The starting design is a nanobody modelled against the HTH-type transcriptional regulator SinR from Rhodobacterales, where it sits across helix ends and neighbouring loops. Structures and outcomes here are all computed, so every change in binding is a prediction rather than a measurement.

Target sequence: MKTTVKSPLRDILARNMRLLRAERGWSQEFLAAEAGVNRTYLSAVERSEQNISLDNIYKIAVALDVPAWTLLQEAKTT

Starting nanobody: QVQLQESGGGLVQPGGSLRLSCAASGTTVNMRGMGWYRQAPGKERELVASIGRRGNTYYAESVEGRFTISRDNVKNTLYLQMNSLKPEDTAMYYCRDYLSGSWGQGTQVTVSS

Here is the predicted structure of the unmutated complex.
Amino acid sequence: MKTTVKSPLRDILARNMRLLRAERGWSQEFLAAEAGVNRTYLSAVERSEQNISLDNIYKIAVALDVPAWTLLQEAKTT
Amino acid sequence: QVQLQESGGGLVQPGGSLRLSCAASGTTVNMRGMGWYRQAPGKERELVASIGRRGNTYYAESVEGRFTISRDNVKNTLYLQMNSLKPEDTAMYYCRDYLSGSWGQGTQVTVSS
């Protein structure tokens, strides 16, 4: 029986969001307000607990002023 | 290509004021996330203040209440008003445009008696 493979995209997004917030000094509440999403939802996204929609990824990317695809860009993996 | 040019630095006594400017070309400062950062000799670059697309602002605790970030859409310029300056504010100051990732070349601020 094969082990279920979890998508790495939730963790990649969460790490990128945390990094970009830290570079800007923004709390989760600040980013949530800029993106027009609920803070509790955004917290869950950063804990890799949400199957986030494409449209919510876009809202977050616009708020952070980055191209949306960069939020899913993985640093090198082994 | 986004280019950022800082100016307005200089030598000032403790308690004095300076206004830094960051003139942008190749982009607009309007409705754009940008920030001011500083680096003292022997230290890592640190965030001083940032402004989001909608105009919400953040300030590092060490400068809150003394510094104000703003932008002038007519002059296409980001500002940092620095009041009640302290010797620990001495650093090279840089502006950054978040979307392009570009940095300016920096302007020196020196606070000493």

Numbering runs sequentially along each chain, not by an antibody scheme. The binder's CDR2 lies along the target's Gly25, Trp26, Phe30 and Glu34. Framework residues Tyr37 and Leu47, with CDR3's Arg96 and Tyr98, meet the target's Glu23 and Arg24. All three CDRs reach a target loop at Asp65.

## Design 1: p.Tyr98Trp

The thing to know about p.Tyr98Trp is that it sharply weakens the predicted interaction. In CDR3, Tyr98 rests against the target's Arg24. With tryptophan, no reliable complex emerges, perhaps because the larger ring does not fit.

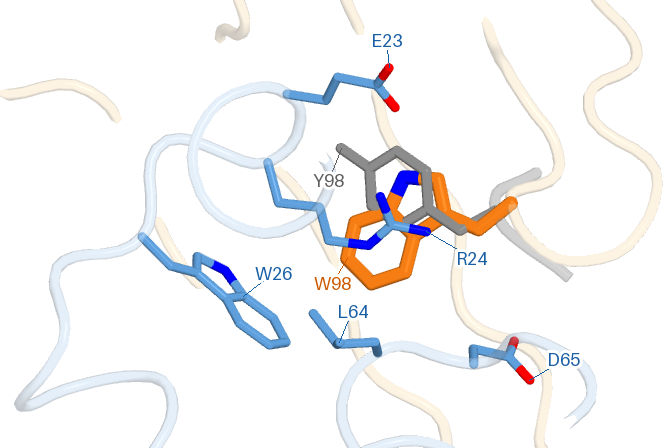
Here p.Tyr98Trp appears near target Arg24 and Trp26, with the old side chain gray, the new one orange and target residues blue. The close-ups each come from a single predicted structure, whose polar contacts are dashed; a bond that most other predictions lack is treated as absent in the text.

## Design 2: p.Tyr98Asp

Introduced into the starting design, p.Tyr98Asp produces a large predicted loss in binding. Aspartate could in principle pair with the target's Arg24, but it lacks the ring's broad surface, and the binder's placement becomes uncertain.

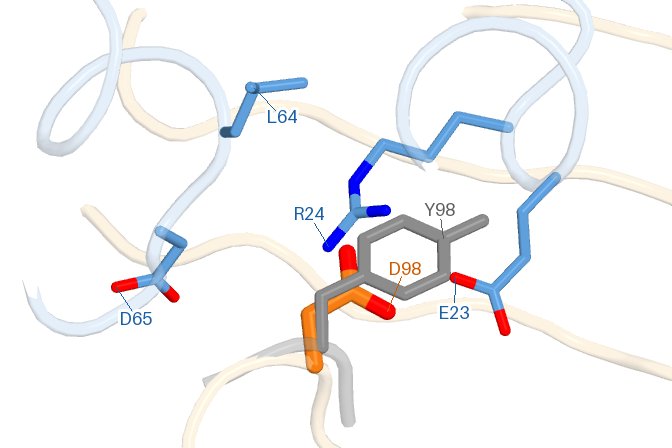
The p.Tyr98Asp site is shown with target Glu23, Arg24 and Asp65.

## Design 3: p.Tyr98Lys

Under p.Tyr98Lys, the modelled interaction is strongly disfavoured. A flexible, positive chain replaces the ring beside the target's Arg24, and no dependable binding arrangement is found.

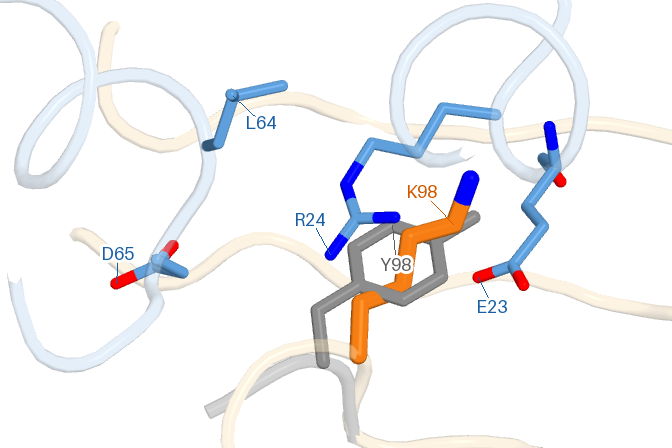
The p.Tyr98Lys variant is overlaid on the earlier pose, near target Arg24 and Asp65.

## Design 4: p.Tyr98Val

With p.Tyr98Val in place, the binder is predicted to bind far more loosely. Valine is hydrophobic but probably too short to cover the target's Arg24, and the complex is again unresolved.

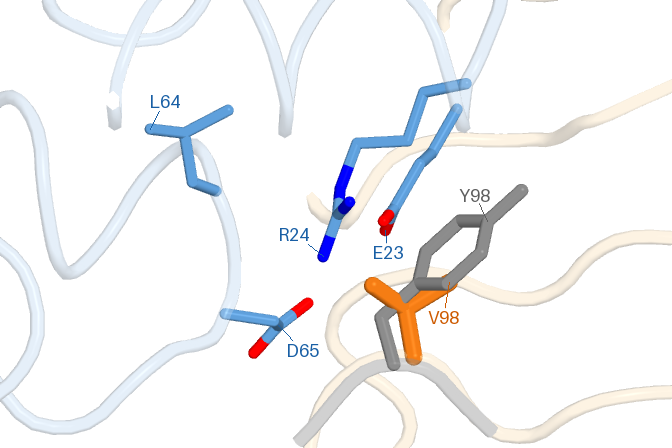
Placed on the earlier pose, p.Tyr98Val appears with target Arg24 and Leu64.

## Design 5: p.Arg54Tyr

One would expect p.Arg54Tyr to bind about as tightly as the starting design. CDR2's Arg54 leans on the target's Glu34, whereas tyrosine only grazes Glu34 and Val62. The binder's Arg53 also stops packing against target Asp65. Arginine seems to add little at position 54, but the mutation is not kept.

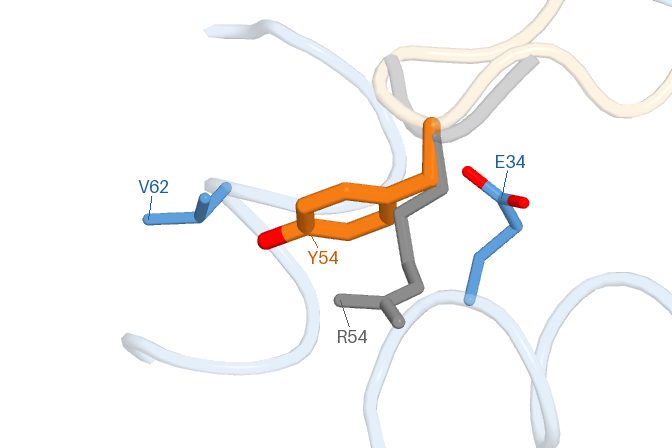
This view shows p.Arg54Tyr beside target Glu34 and Val62.

## Design 6: p.Arg96Ser

The thing to know about p.Arg96Ser is that it greatly weakens the computed interaction. CDR3's Arg96 forms a salt bridge with the target's Glu23. Serine has neither the charge nor the reach, and no trustworthy pose remains, suggesting that the pair anchors the binder.

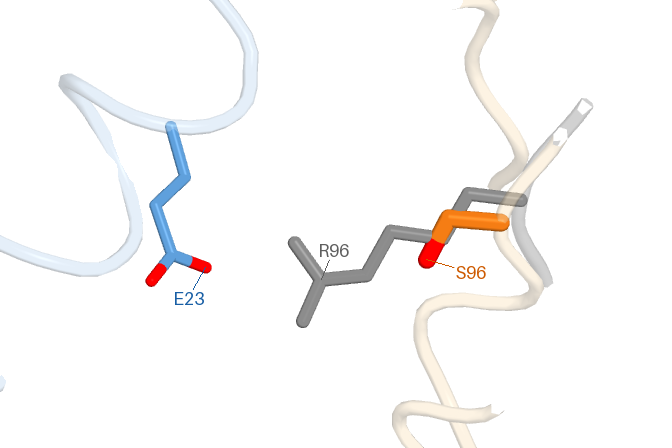
The p.Arg96Ser mutation is drawn with target Glu23.

## Design 7: p.Ile51Phe

Introduced into the starting design, p.Ile51Phe produces a predicted loss in binding. Both side chains at this CDR2 position make only marginal contact with the target's Trp26, so the contacts do not explain the loss.

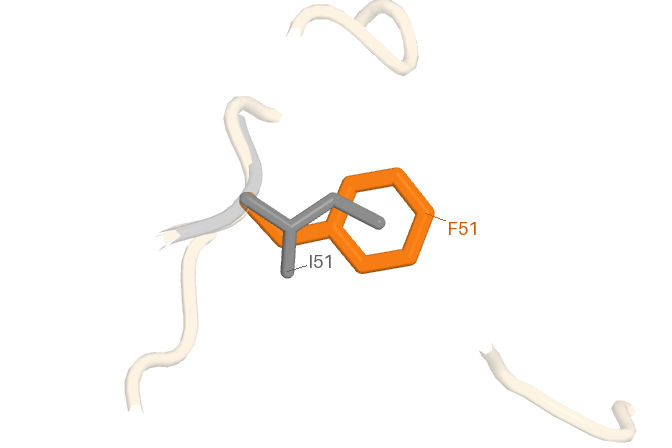
In this close-up of p.Ile51Phe, no target residue is near enough to draw.

## Design 8: p.Arg54Lys

Under p.Arg54Lys, the modelled interaction is favoured. Lys54 keeps arginine's packing against the target's Glu34 and adds hydrogen bonds to it, involving the backbone of each partner. The charge is unchanged, so the slimmer side chain probably just fits this helix end better. This becomes the best design so far.

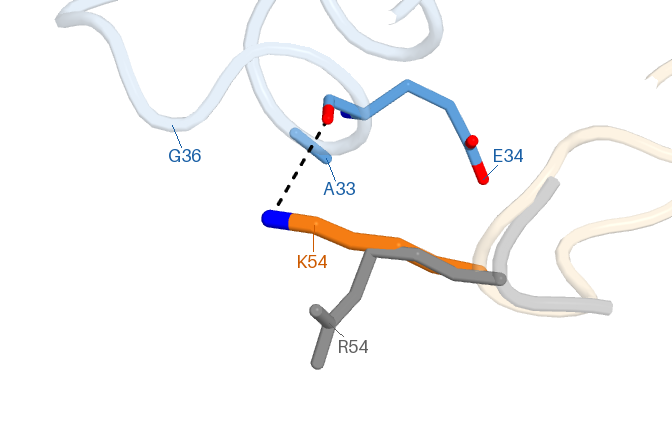
Here p.Arg54Lys is shown with target Ala33, Glu34 and Gly36.

## Design 9: p.Tyr98Glu

With p.Tyr98Glu added to the Lys54 design, the binder is predicted to bind far more loosely. Glutamate reaches further than aspartate, yet it too yields no credible complex. An opposite charge seems a poor substitute for a ring against the target's Arg24.

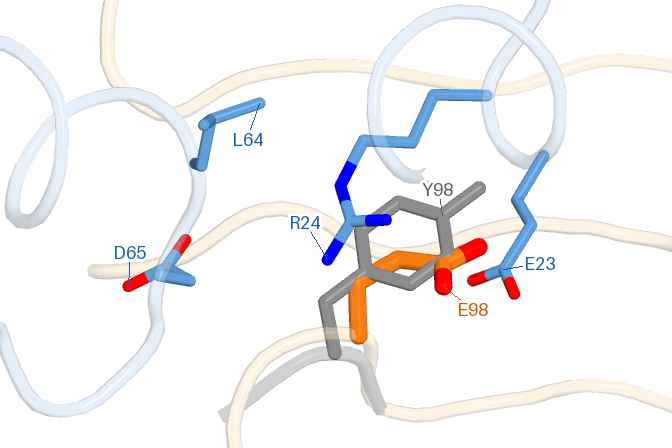
The p.Tyr98Glu variant is set on the earlier pose, beside target Glu23 and Arg24.

## Design 10: p.Ser50Leu

One would expect p.Ser50Leu to bind much more weakly than the best design so far. CDR2's Ser50 hydrogen bonds to the target's Trp26 and to the backbone of Arg24. Leucine is bulkier and its side chain cannot make these bonds, which may be why the binder finds no settled position.

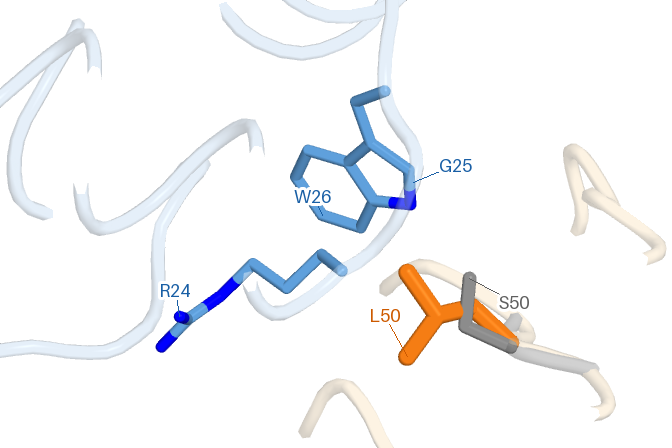
Overlaid on the earlier pose, p.Ser50Leu appears with target Arg24, Gly25 and Trp26.

## Design 11: p.Arg32Phe

The thing to know about p.Arg32Phe is that it weakens the predicted interaction. Either residue at this CDR1 position only brushes the target's Asp65. Elsewhere, binder Arg53 and Asn56 gain hydrogen bonds to target Val62 and Glu34, while Arg53 and Leu99 lose packing against target Asp65 and Val66, respectively. The contacts are mixed, but removing a positive charge near Asp65 may contribute.

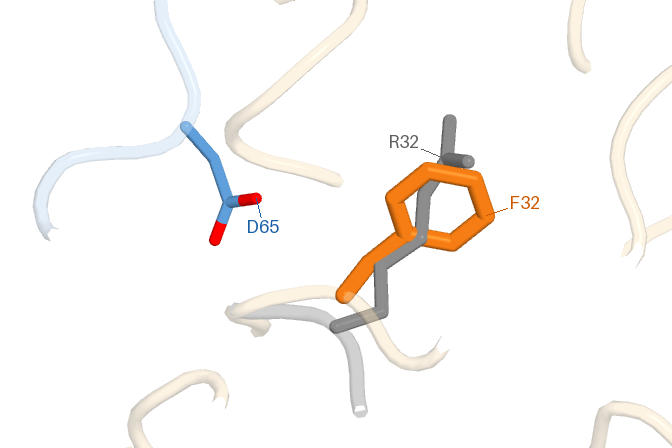
The p.Arg32Phe mutation is shown next to target Asp65.

## Design 12: p.Gly52Tyr

Introduced into the best design so far, p.Gly52Tyr produces a steep predicted loss in binding. CDR2's Gly52 lightly touches the target's Trp26, Phe30 and Glu34. Tyrosine leaves the pose in doubt, probably because there is too little room for a ring.

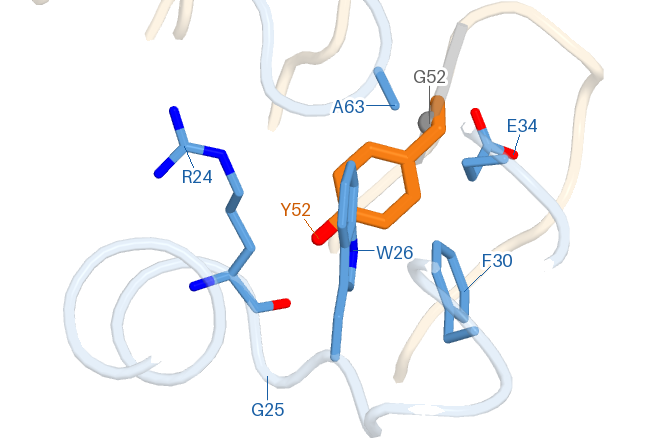
The p.Gly52Tyr variant is laid onto the earlier pose, among target Trp26, Phe30 and Glu34.

## Design 13: p.Tyr98Gln

Under p.Tyr98Gln, the modelled interaction is heavily disfavoured. Glutamine offers hydrogen bonding without charge, but no aromatic face for the target's Arg24, and the complex cannot be placed reliably.

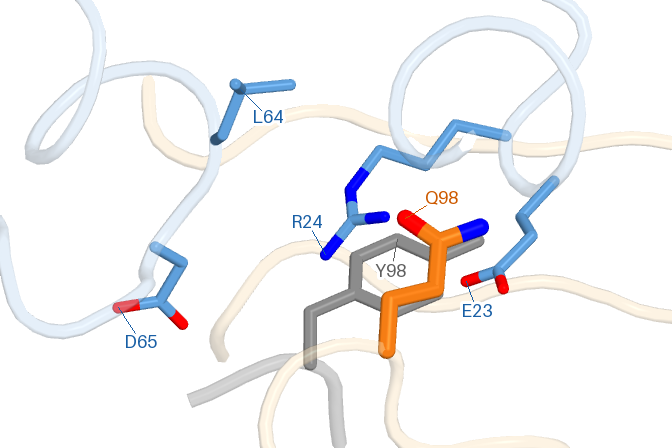
This close-up shows p.Tyr98Gln with target Arg24, Leu64 and Asp65.

## Design 14: p.Gly33Ala

With p.Gly33Ala in place, the binder is predicted to bind far more tightly. CDR1's Gly33 hydrogen bonds to the target's Asp65 through its backbone. Alanine keeps that bond and adds packing against target Trp26 and Asp65, while the binder's Arg32 gains a salt bridge to Asp65. The methyl group plausibly fills a gap and steadies the loop. It joins Lys54 in the best design so far.

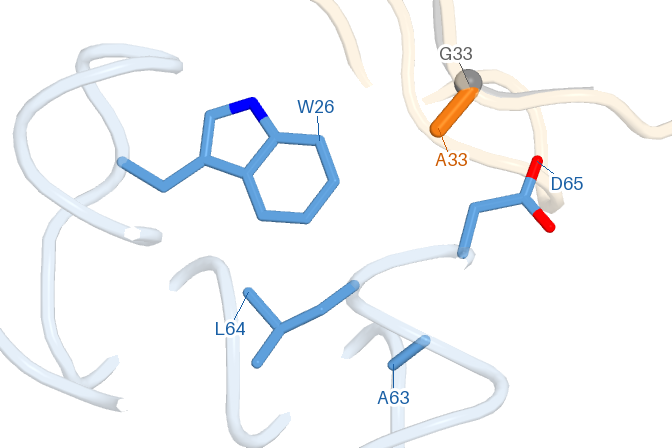
Here p.Gly33Ala is drawn with target Trp26, Leu64 and Asp65.

## Design 15: p.Leu99Phe

One would expect p.Leu99Phe to bind about as tightly as the best design so far. Both residues at this CDR3 position make a backbone-to-backbone hydrogen bond with the target's Asp65 and lie against Asp65, Val66 and Pro67. The ring appears to add nothing, and leucine stays.

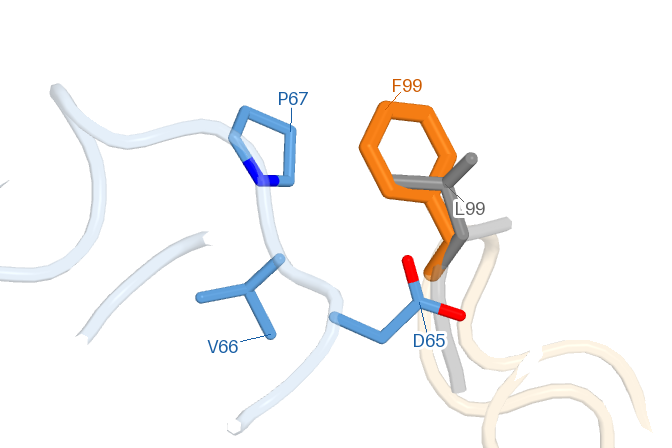
The p.Leu99Phe site appears beside target Asp65, Val66 and Pro67.

## Design 16: p.Ser50Asp

The thing to know about p.Ser50Asp is that it severely weakens the computed interaction. Like leucine, aspartate gives no convincing complex. Though polar, it is charged, larger than serine and unable to donate a side-chain hydrogen bond, so the site by target Arg24 and Trp26 seems to need a small hydroxyl.

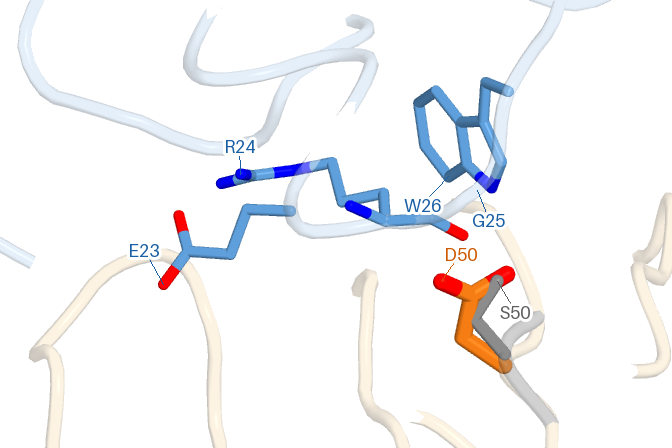
Set on the earlier pose, p.Ser50Asp is shown with target Arg24, Gly25 and Trp26.

## Design 17: p.Tyr98Phe

Introduced into the best design so far, p.Tyr98Phe produces a predicted loss in binding. The ring still rests against the target's Arg24, which may be why the loss is milder than with the earlier replacements. Tyrosine's hydroxyl seems to matter, though the contacts do not show how.

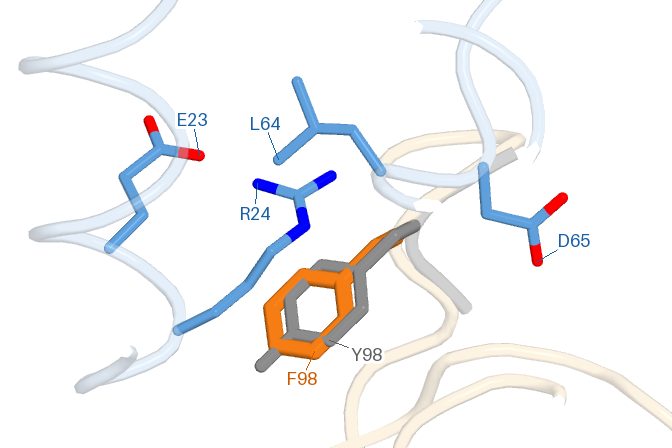
This view shows p.Tyr98Phe near target Glu23 and Arg24.

## Design 18: p.Tyr98Gly

Under p.Tyr98Gly, the modelled interaction is strongly disfavoured. A pose survives, but glycine only skims the target's Arg24, Asp65 and Val66. New packing between binder Arg53 and target Ala63 apparently cannot make up for the missing ring.

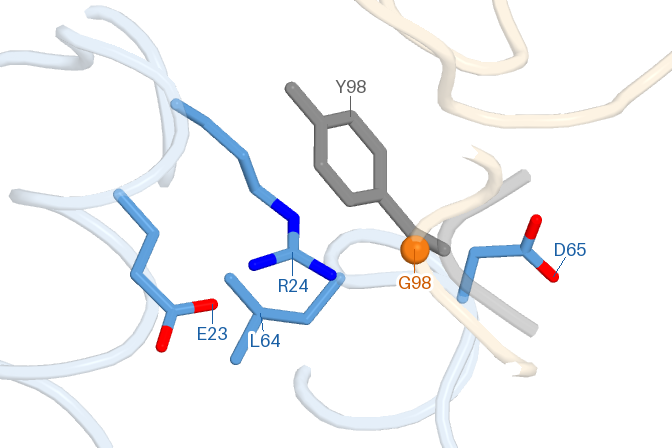
The p.Tyr98Gly mutation is drawn with target Arg24, Leu64 and Asp65.

## Design 19: p.Gly52Ala

With p.Gly52Ala in place, the binder is predicted to bind more tightly. Glycine's faint contacts with the target's Trp26, Phe30 and Glu34 become real packing, although binder Ala33 no longer packs against Trp26. The space that seemed too small for tyrosine appears to suit a methyl group, and the mutation is kept.

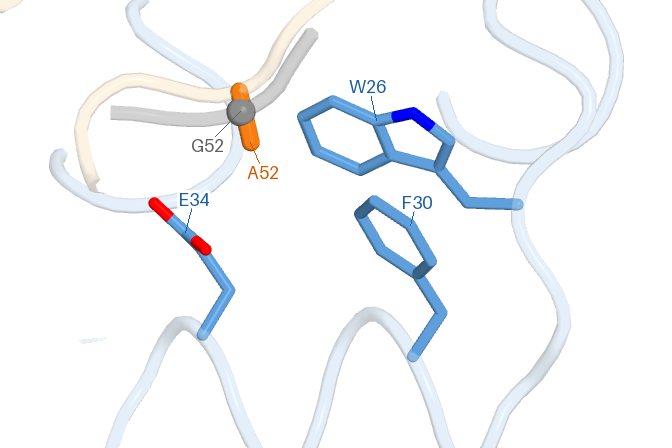
Here p.Gly52Ala sits among target Trp26, Phe30 and Glu34.

## What this target wants

The best design overall combines p.Gly33Ala, p.Gly52Ala and p.Arg54Lys. It has a confidently modelled interface and is predicted to bind far better than the start.

Final nanobody: QVQLQESGGGLVQPGGSLRLSCAASGTTVNMRAMGWYRQAPGKERELVASIARKGNTYYAESVEGRFTISRDNVKNTLYLQMNSLKPEDTAMYYCRDYLSGSWGQGTQVTVSS

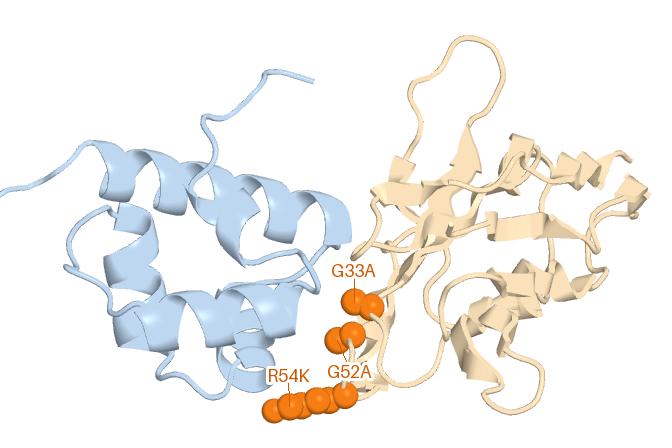
The final complex shows the target in pale blue, the binder in pale orange and the mutated side chains as orange spheres.

At the target's Glu23, Arg24 and Trp26, the predictions favour keeping the binder's original side chains: positive Arg96 for the salt bridge, Tyr98 with both ring and hydroxyl, and small, hydrogen-bonding Ser50. Every replacement tried at these positions lowers predicted binding.

Around the target's Asp65, they favour Ala33, a positive Arg32 and a hydrophobic residue at 99, where leucine and phenylalanine do about equally well. Binder Arg53 also forms a salt bridge to Asp65, though it is never varied. Along the target's Trp26, Phe30 and Glu34, they favour alanine at binder position 52 and lysine at 54.

The changes to avoid are aromatic rings at binder positions 32, 51 and 52, extra bulk or charge at 50, and giving up Arg96 or Tyr98. The predicted gains come from modest adjustments that refine existing contacts, such as a methyl group where a glycine already lies close to the target.